Substitutions in a minibinder against the UPF0102 protein DB345_19705

The target was DB345_19705, a UPF0102 family protein from Verrucomicrobiota, or possibly one domain of it. Its site spanned the N-terminal region, an arginine-rich helix, neighbouring strands and a later, more hydrophobic helix.

Target sequence: MVLARSIARVLSRWRSSISSEQPEHILLGRKGERLAARHLARNRHKVLYRNFRAPGGGEVDIVARDVPHGELVFIEVKTRSSEEHGRPLDAVDRKKRRLILRGAMAWLRMLDMPDITYRFDVVEVVMTDPVEIRHIENAFSLPDNYIY

Starting binder, 91 residues: MKVKDYWEVLVKIEDEEDEDEIAELIVEELVKEAEEKYGGKVVAGAQPVYGADDDDGDTFLIAVLVIDEDDEDDEEDYEEALIKAFVAFNL

Folding the sequences together gives this model.
């Protein structure tokens, strides 16, 4: 209680001094990730972790469990401005897929999740009013030569 | 790994524009206070928590792990333990 009040005081001072310093694209991406996680939670997924970063450089935006299907889901969030509304979504490029795959494998090893099925999804967040969210299941898969 | 102390707190952050940034600052302050009180290594983090009927994600679980200053394990091992705690909370 005393600690929470002290934290609120510090954060109020911080907010007034640095609230305009972050690049616009960083702020947009963070909001998109929040909206994607809320969408997943409202749509039968249990969000387990946001912004996982593996020591070897792998990364996953959202890790969730698809409750009805019993699958672990590694999600890449694609945030788009309202000016991009109506443009085709670019596929997740090969370099990004490898980064996500590395993160997913690190996650599975770290949490010792044998025998769990998993998939890779994309959640597109377009910052229109209202926001439009599209969940693309099984957006990509492991390469055939990826042994694990 | 020699854990000296561990605690959690649920914090509702009522600033929809900057809630992630505010959570990060709370984590930084808790680390500073823990380091001053205990000495040694402190690892902390925050993750939003989603309810079954109200999925706003404005409540954050903040966890603090205080490591015995004799412990020479890699920092990655401490971060792993913290992640496991967050996952366990959300299961």
């Amino acid at each position: 209680m005393v600690l929470a009040r002290s934290i609120a005081r510090v954060l109020s001072r911080w907010r007034s001094s640095i609230s305009s310093e972050q690049p616009e694209h960083i702020l947009l991406g963070r909001k998109g990730e929040r909206l994607a996680a809320r969408h997943l939670a409202r749509n039968r997924h249990k969000v387990l972790y946001r912004n996982f970063r593996a020591p070897g450089g792998g990364e996953v935006d959202i890790v969730a469990r698809d409750v009805p299907h019993g699958e672990l889901v590694f999600i890449e969030v694609k945030t788009r401005s309202s000016e991009e509304h109506g443009r085709p979504l670019d596929a997740v490029d090969r370099k990004k897929r490898r980064l996500i795959l590395r993160g997913a494998m690190a996650w599975l090893r770290m949490l010792d999740m044998p025998d769990i099925t998993y998939r890779f999804d994309v959640v597109e967040v377009v910052m229109t009013d209202p926001v439009e969210i599209r969940h693309i299941e099984n957006a990509f898969s492991l390469p055939d030569n990826y042994i694990y | 790994m020699k854990v000296k102390d561990y605690w959690e707190v649920l914090v509702k952050i009522e600033d929809e524009e900057d809630e992630d940034e505010i959570a990060e600052l709370i984590v930084e302050e808790l680390v500073k206070e823990a380091e001053e009180k205990y000495g040694g290594k402190v690892v902390a983090g925050a993750q939003p928590v989603y309810g079954a009927d109200d999925d706003d994600g404005d409540t954050f679980l903040i966890a603090v792990l205080v490591i015995d200053e004799d412990d020479e394990d890699d920092e990655e091992d401490y971060e792993e333990a913290l992640i496991k705690a967050f996952v366990a909370f959300n299961l």

All structures and outcomes here were computed, with predicted complexes judged at their interface, and nothing was measured. Each candidate was made from, and compared with, the best binder so far, called the reference.

1. Seemingly, the Asp15Glu, Gln47Val, Tyr50Phe and Asn90Ile candidate had lower predicted affinity than the reference. Gln47, in the binder's second strand, had packed against target Tyr49 and Arg50 and hydrogen-bonded to the Arg50 backbone, which valine's side chain cannot do. Binder Phe50 traded target Ala37 and Val47 for Arg38 and Arg42, Ile90 added contact with target Lys46, and Glu15 made no lasting contact. The lost hydrogen bond was one plausible cause.

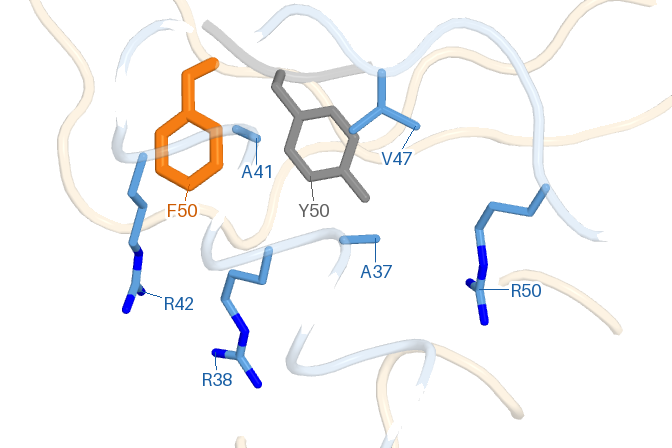
Tyr50Phe near target Ala37, Arg38, Ala41 and Arg42, with the old side chain gray, the new one orange and target residues blue. Here and below, any dashes link polar atoms that lie close in one sampled model; the text counts only contacts that most of the models share.

2. With Glu19Asp and Asp56Leu, predicted affinity decreased relative to the reference. Asp19, in the binder's first helix, added a salt bridge to target Arg34. Leu56 gave up the loop aspartate's salt bridge to target Arg42 and backbone hydrogen bond to Arg38. Leucine probably suited this positive patch poorly, although nearby binder aspartates took over pairing with those arginines.

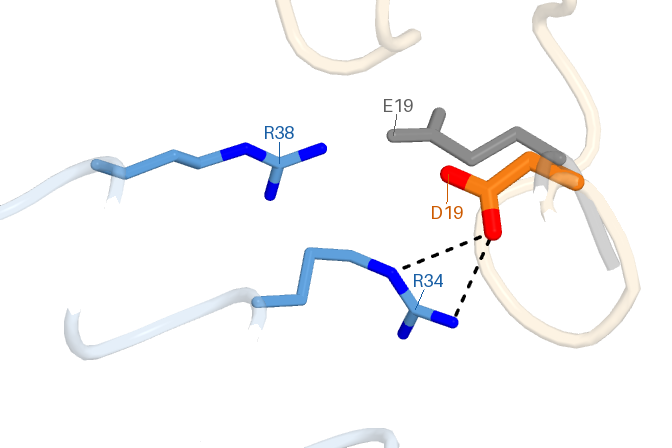
Glu19Asp beside target Arg34 and Arg38.

3. The Leu25Glu and Gln47Val candidate's modelled binding fell far short of the reference's. Leu25, in the first helix, had packed on target Leu11 and Trp14. Glutamate instead touched target Val10, formed a salt bridge with Arg13 and hydrogen-bonded to Trp14. The binder's Val47 retained only target Tyr49, and the pose shifted. Either substitution could have been responsible.

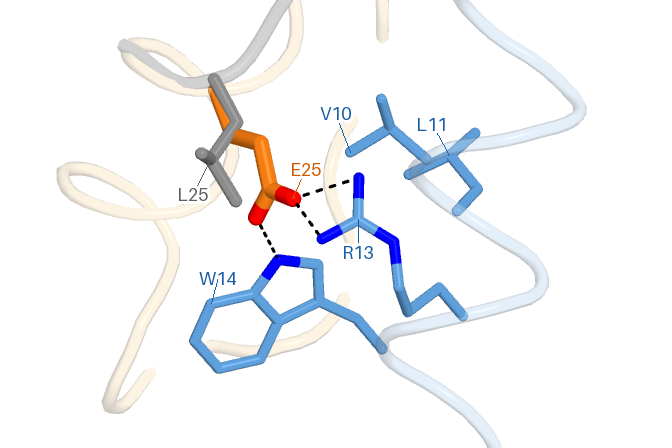
Leu25Glu among target Val10, Leu11, Arg13 and Trp14.

4. For Glu21Tyr, Glu29Lys, Leu30His and Glu76Arg, predicted affinity was about the same as that of the reference, which stayed in place. In a shifted pose, Tyr21 lost glutamate's salt bridge to target Arg30 and packing on Trp14, and His30 lost target Leu3. Lys29 had no stable partner, while Arg76 still rested on target Pro55. The contacts did not explain why these losses were tolerated.

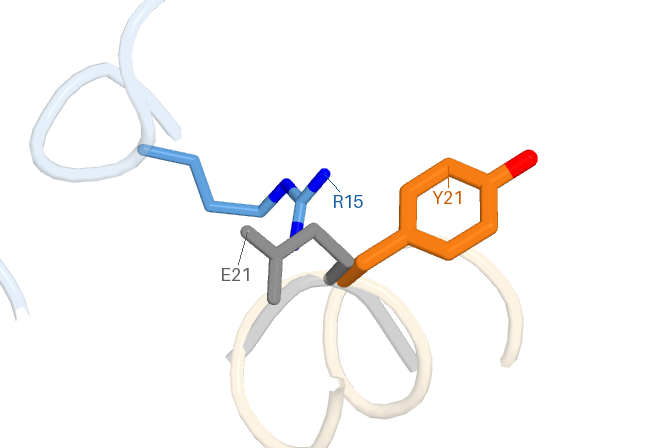
Glu21Tyr near target Arg15, with the old binder laid onto the new pose.

5. Leu25Arg, Gln47Arg, Asp55Gln and Gly57Ala sharply decreased predicted affinity. The complex could not be placed reliably, so the new contacts were unknown. Binder position 25 had lain near target Arg13, position 47 against Arg50, and the loop residues close to Arg38. Adding positive charge and removing an acid there may have caused repulsion.

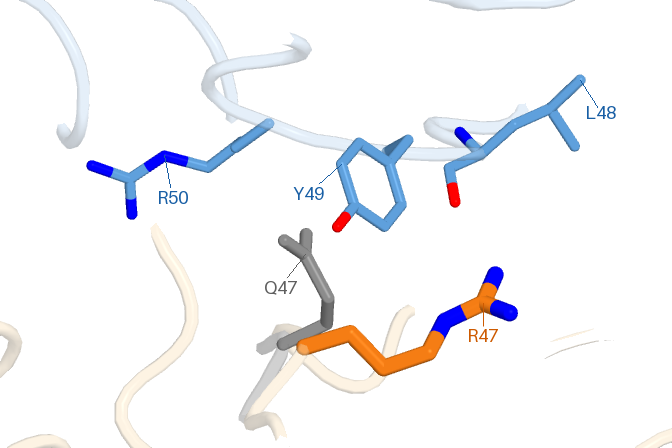
Gln47Arg by target Leu48, Tyr49 and Arg50, with the candidate laid onto the earlier design's pose.

6. The Glu17Asp and Phe86Trp candidate underperformed the reference in predicted binding. Asp17 kept the loop's backbone hydrogen bond to target Arg34, though neighbouring binder Glu16 lost its own. Trp86, in the second helix, lay on target Tyr49 as phenylalanine had, so the larger ring found no new partner. These small changes offered little explanation.

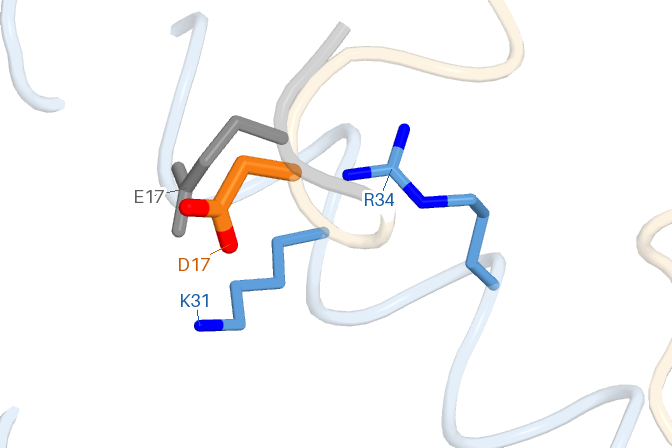
Glu17Asp beside target Lys31 and Arg34.

7. With Gln47Asn and Tyr50Phe, computed affinity was lower than the reference's. Asn47 still touched target Tyr49 but lost the packing and backbone hydrogen bond at Arg50, perhaps because the shorter amide could not reach. Binder Phe50 kept target Ala37 and Val47, exchanging Ala41 for Arg38 and Arg50. Binder Asp20 and Glu24 also lost salt bridges, to target Arg50 and Arg30 respectively.

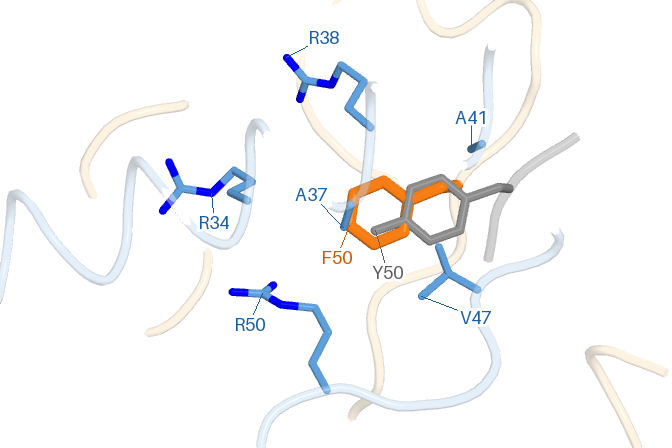
Tyr50Phe among target Ala37, Arg38, Val47 and Arg50.

8. Leu30Phe and Glu80Asp left predicted affinity roughly matched to the reference, and were not kept. Phe30 retained leucine's contact with target Leu3 and also reached Ser6, while Asp80 packed on target Met110 as glutamate had. Preserving side-chain character and partners plausibly explained the tie.

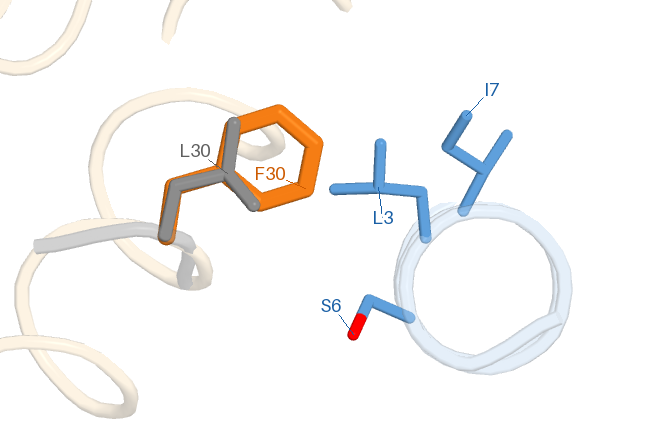
Leu30Phe near target Leu3, Ser6 and Ile7.

9. The Glu16Asp and Glu24Trp candidate was predicted to bind less well than the reference. Asp16 held its backbone hydrogen bond to target Arg34 and gained a salt bridge to Arg38. Trp24 gave up glutamate's salt bridge to target Arg30 and settled against nothing. Trading a charge pair for an idle aromatic ring may have outweighed the gain.

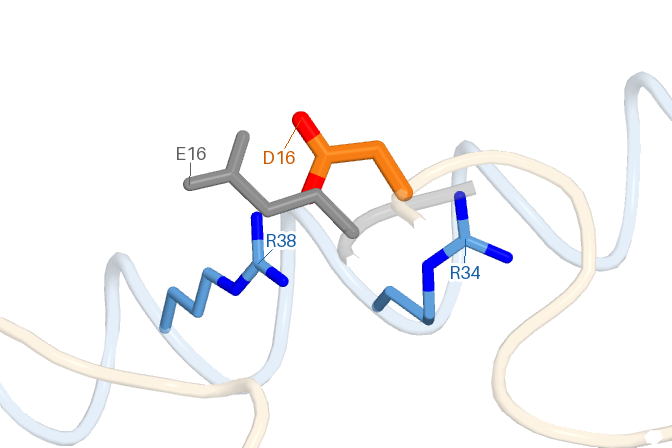
Glu16Asp beside target Arg34 and Arg38.

10. Predicted affinity for Lys84Trp and Asn90Gln came out lower than the reference's. Both sat in the binder's second helix. Lysine had packed on target Met110 and Leu111, whereas tryptophan touched only Leu111, perhaps fitting less well than the flexible chain. Gln90 stayed on target Leu48 and added a backbone hydrogen bond to Lys46.

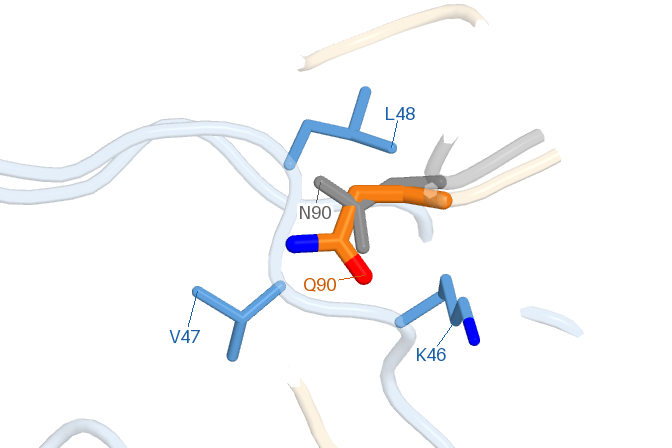
Asn90Gln by target Lys46, Val47 and Leu48.

11. With Gly45Lys and Gln47Val, expected affinity decreased greatly relative to the reference, and no trustworthy pose emerged. Binder Gly45 had made no persistent target contact, but lysine added bulk and charge to the strand carrying position 47. Together with losing glutamine's hydrogen bond to target Arg50, this may have disrupted docking.

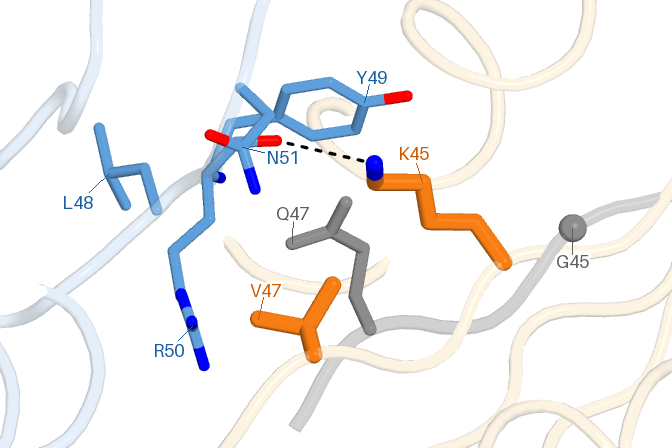
Gln47Val and Gly45Lys near target Leu48, Tyr49, Arg50 and Asn51.

12. The Asp15Tyr and Ile26Ser candidate badly underperformed the reference in modelled binding. It adopted a different pose, with Tyr15 packing on target Arg34, where aspartate had lacked a partner. Ser26 lost isoleucine's contact with target Ile7. A small polar residue there may have weakened both that hydrophobic contact and the packing of the binder's first helix.

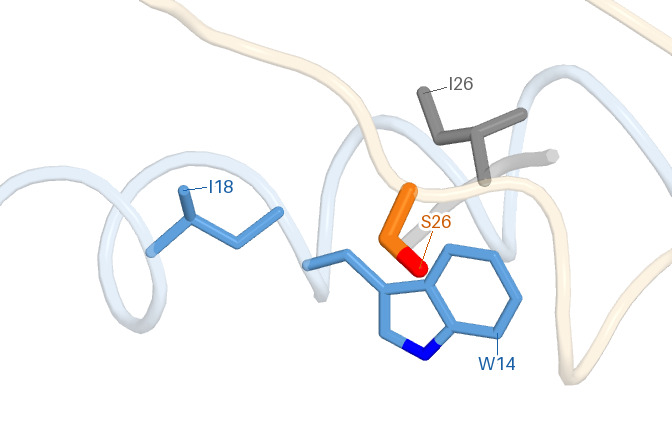
Ile26Ser near target Trp14 and Ile18, with the old binder laid onto the new pose.

13. The Asp18Lys and Leu25Glu candidate had higher predicted affinity and became the reference. Asp18 had only grazed target Arg15, whereas lysine packed on Trp14 and Ser19. Glu25 again swapped leucine's hydrophobic contacts for packing on target Val10, a salt bridge to Arg13 and a hydrogen bond to Trp14. Since it had done the same in candidate 3, the accompanying substitution probably decided the difference, and here Gln47 was intact.

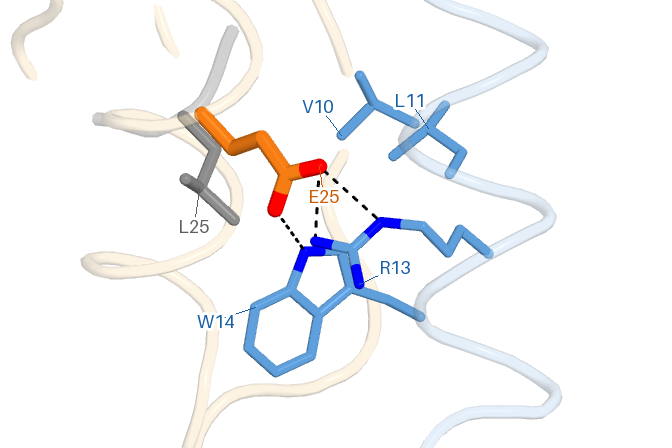
Leu25Glu among target Val10, Leu11, Arg13 and Trp14.

14. Glu25Leu, Gln47Asn, Asp58Glu and Val66Glu decreased predicted affinity steeply relative to the new reference. The pose shifted, and Leu25 lost glutamate's contacts without regaining its original ones. Asn47 hydrogen-bonded to the backbone of target Leu48 instead of Arg50, and Glu58 lost the salt bridge to target Arg38. Position 66 remained off the interface, where a charge might have disturbed the binder's third strand.

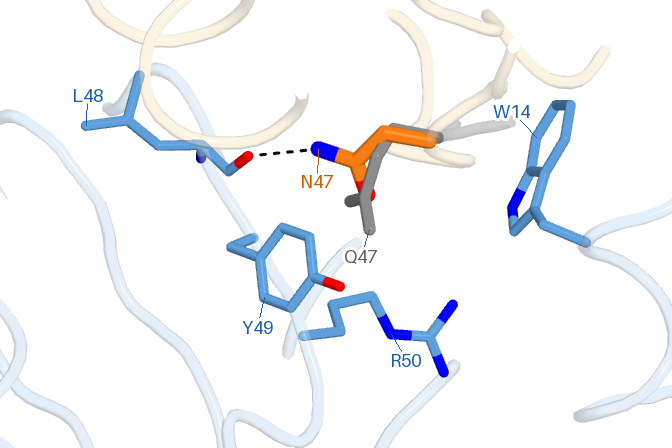
Gln47Asn near target Leu48, Tyr49 and Arg50.

15. The Glu17Tyr, Glu19Ala, Tyr50Leu and Glu76Val candidate trailed the reference by far in computed binding. In the reference, binder Tyr50 had packed on target Ala37, Arg38, Ala41 and Val47 and hydrogen-bonded to Arg50. Leucine, smaller and without a hydroxyl, kept only Ala37 and Val47. Binder Val76 lost target Pro55, and new contacts from Tyr17 to target Lys31 and Ala19 to Arg34 apparently did not compensate.

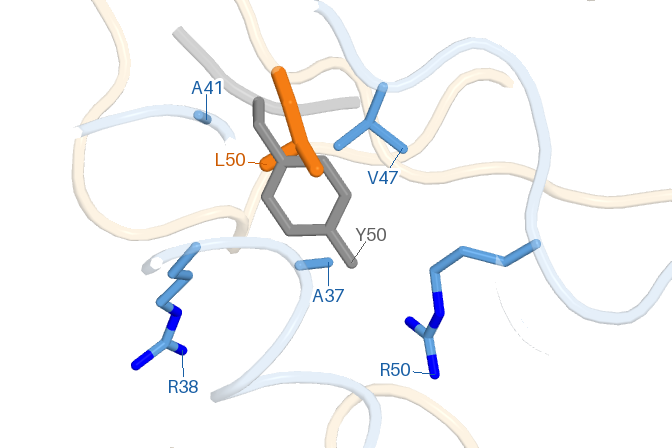
Tyr50Leu among target Ala37, Arg38, Ala41, Val47 and Arg50.

16. With Tyr6Thr, Glu79Phe, Ile83Val and Asn90His, predicted affinity was higher, and this candidate became the reference. Glu79 had scarcely reached target Arg53, but phenylalanine packed on Phe52, Pro55 and Met110, a nonpolar surface suited to a ring. Val83 left target Phe52 while keeping Tyr49, Trp107 and Met110, possibly making room for it. His90 added a hydrogen bond to the backbone of target Val47. The pose shifted, and previously unengaged position 6 paired its backbone with that of target Ser6. No single substitution could be credited.

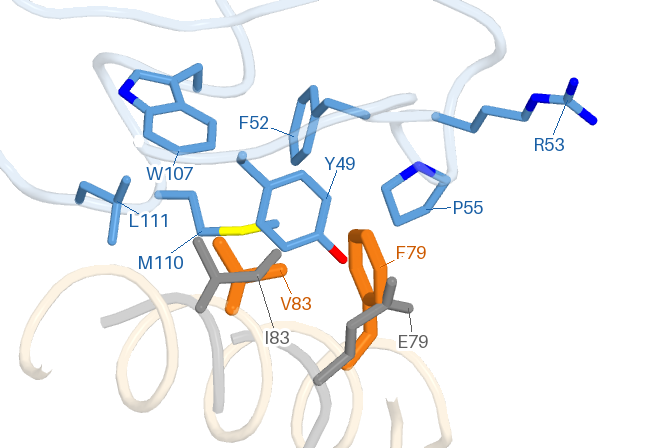
Ile83Val and Glu79Phe against target Tyr49, Phe52, Pro55, Trp107 and Met110.

17. Asp55Glu and Val64Ala greatly decreased predicted affinity relative to that reference. Neither position held a lasting target contact before or after, yet the pose shifted and binder Asp20 lost its salt bridge to target Arg30. The contacts could not account for so large a drop, though shrinking Val64 in the third strand might have loosened the binder's fold.

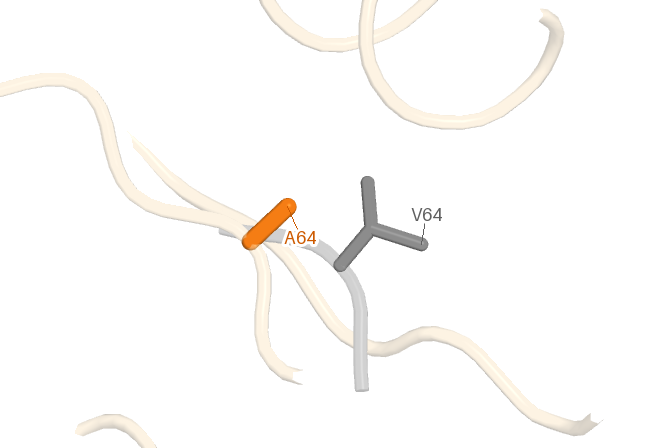
Val64Ala, with no target residue close enough to be drawn.

18. The Lys12Glu and Gly57Ser candidate's predicted binding roughly paralleled the reference's, so neither substitution was kept. Lys12, in the first strand, had only brushed the target, whereas glutamate formed a salt bridge with its Arg9 and packed on Leu11. Ser57 skimmed target Arg38 as glycine had. The new charge pair brought no evident benefit, perhaps because solvent competed for it.

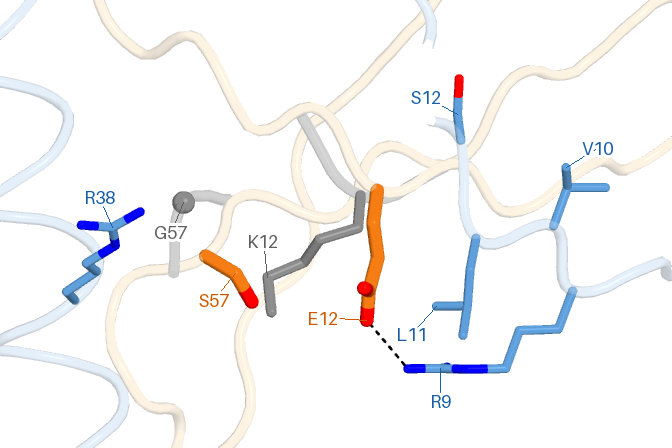
Lys12Glu and Gly57Ser near target Arg9, Leu11 and Arg38.

Candidate 16 was the best overall, with a confidently modelled interface and predicted binding far better than the start's. It carried Tyr6Thr, Asp18Lys, Leu25Glu, Glu79Phe, Ile83Val and Asn90His.

Final sequence: MKVKDTWEVLVKIEDEEKEDEIAEEIVEELVKEAEEKYGGKVVAGAQPVYGADDDDGDTFLIAVLVIDEDDEDDEEDYFEALVKAFVAFHL

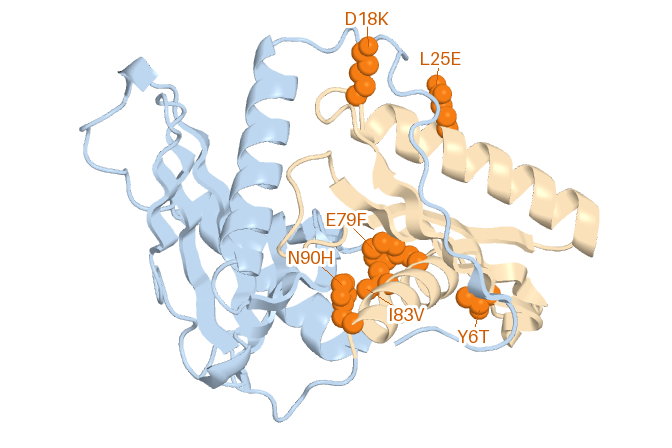
The whole final complex, with the target pale blue, the binder pale orange and side chains that differ from the start as orange spheres.

The predictions favored keeping binder Gln47, whose amide reached the backbone of target Arg50, and Tyr50, whose ring lay among target Ala37, Arg38, Ala41 and Val47. Every candidate replacing either fared worse, although always with other substitutions present. They also favored nonpolar binder residues Phe79, Val83, Phe86 and Val87 over the target patch of Tyr49, Phe52, Pro55, Trp107, Met110 and Leu111, with His90 hydrogen-bonding beside it.

Acids at binder positions 14, 16, 20, 21 and 58 complemented target Arg13, Arg30 and Arg38, while binder Thr6 and Glu8 paired backbones with target Ser6 and Ala8. Binder Lys18 ended up on target Ile18, and Glu25 was no longer among the final contacts, so its earlier salt bridge did not appear essential.

The modelled results argued against new arginines facing the target's own, tryptophans that gained no partner, and small or polar replacements for binder Ile26 or Val64. Since substitutions always came in groups, each of these cautions remained an inference.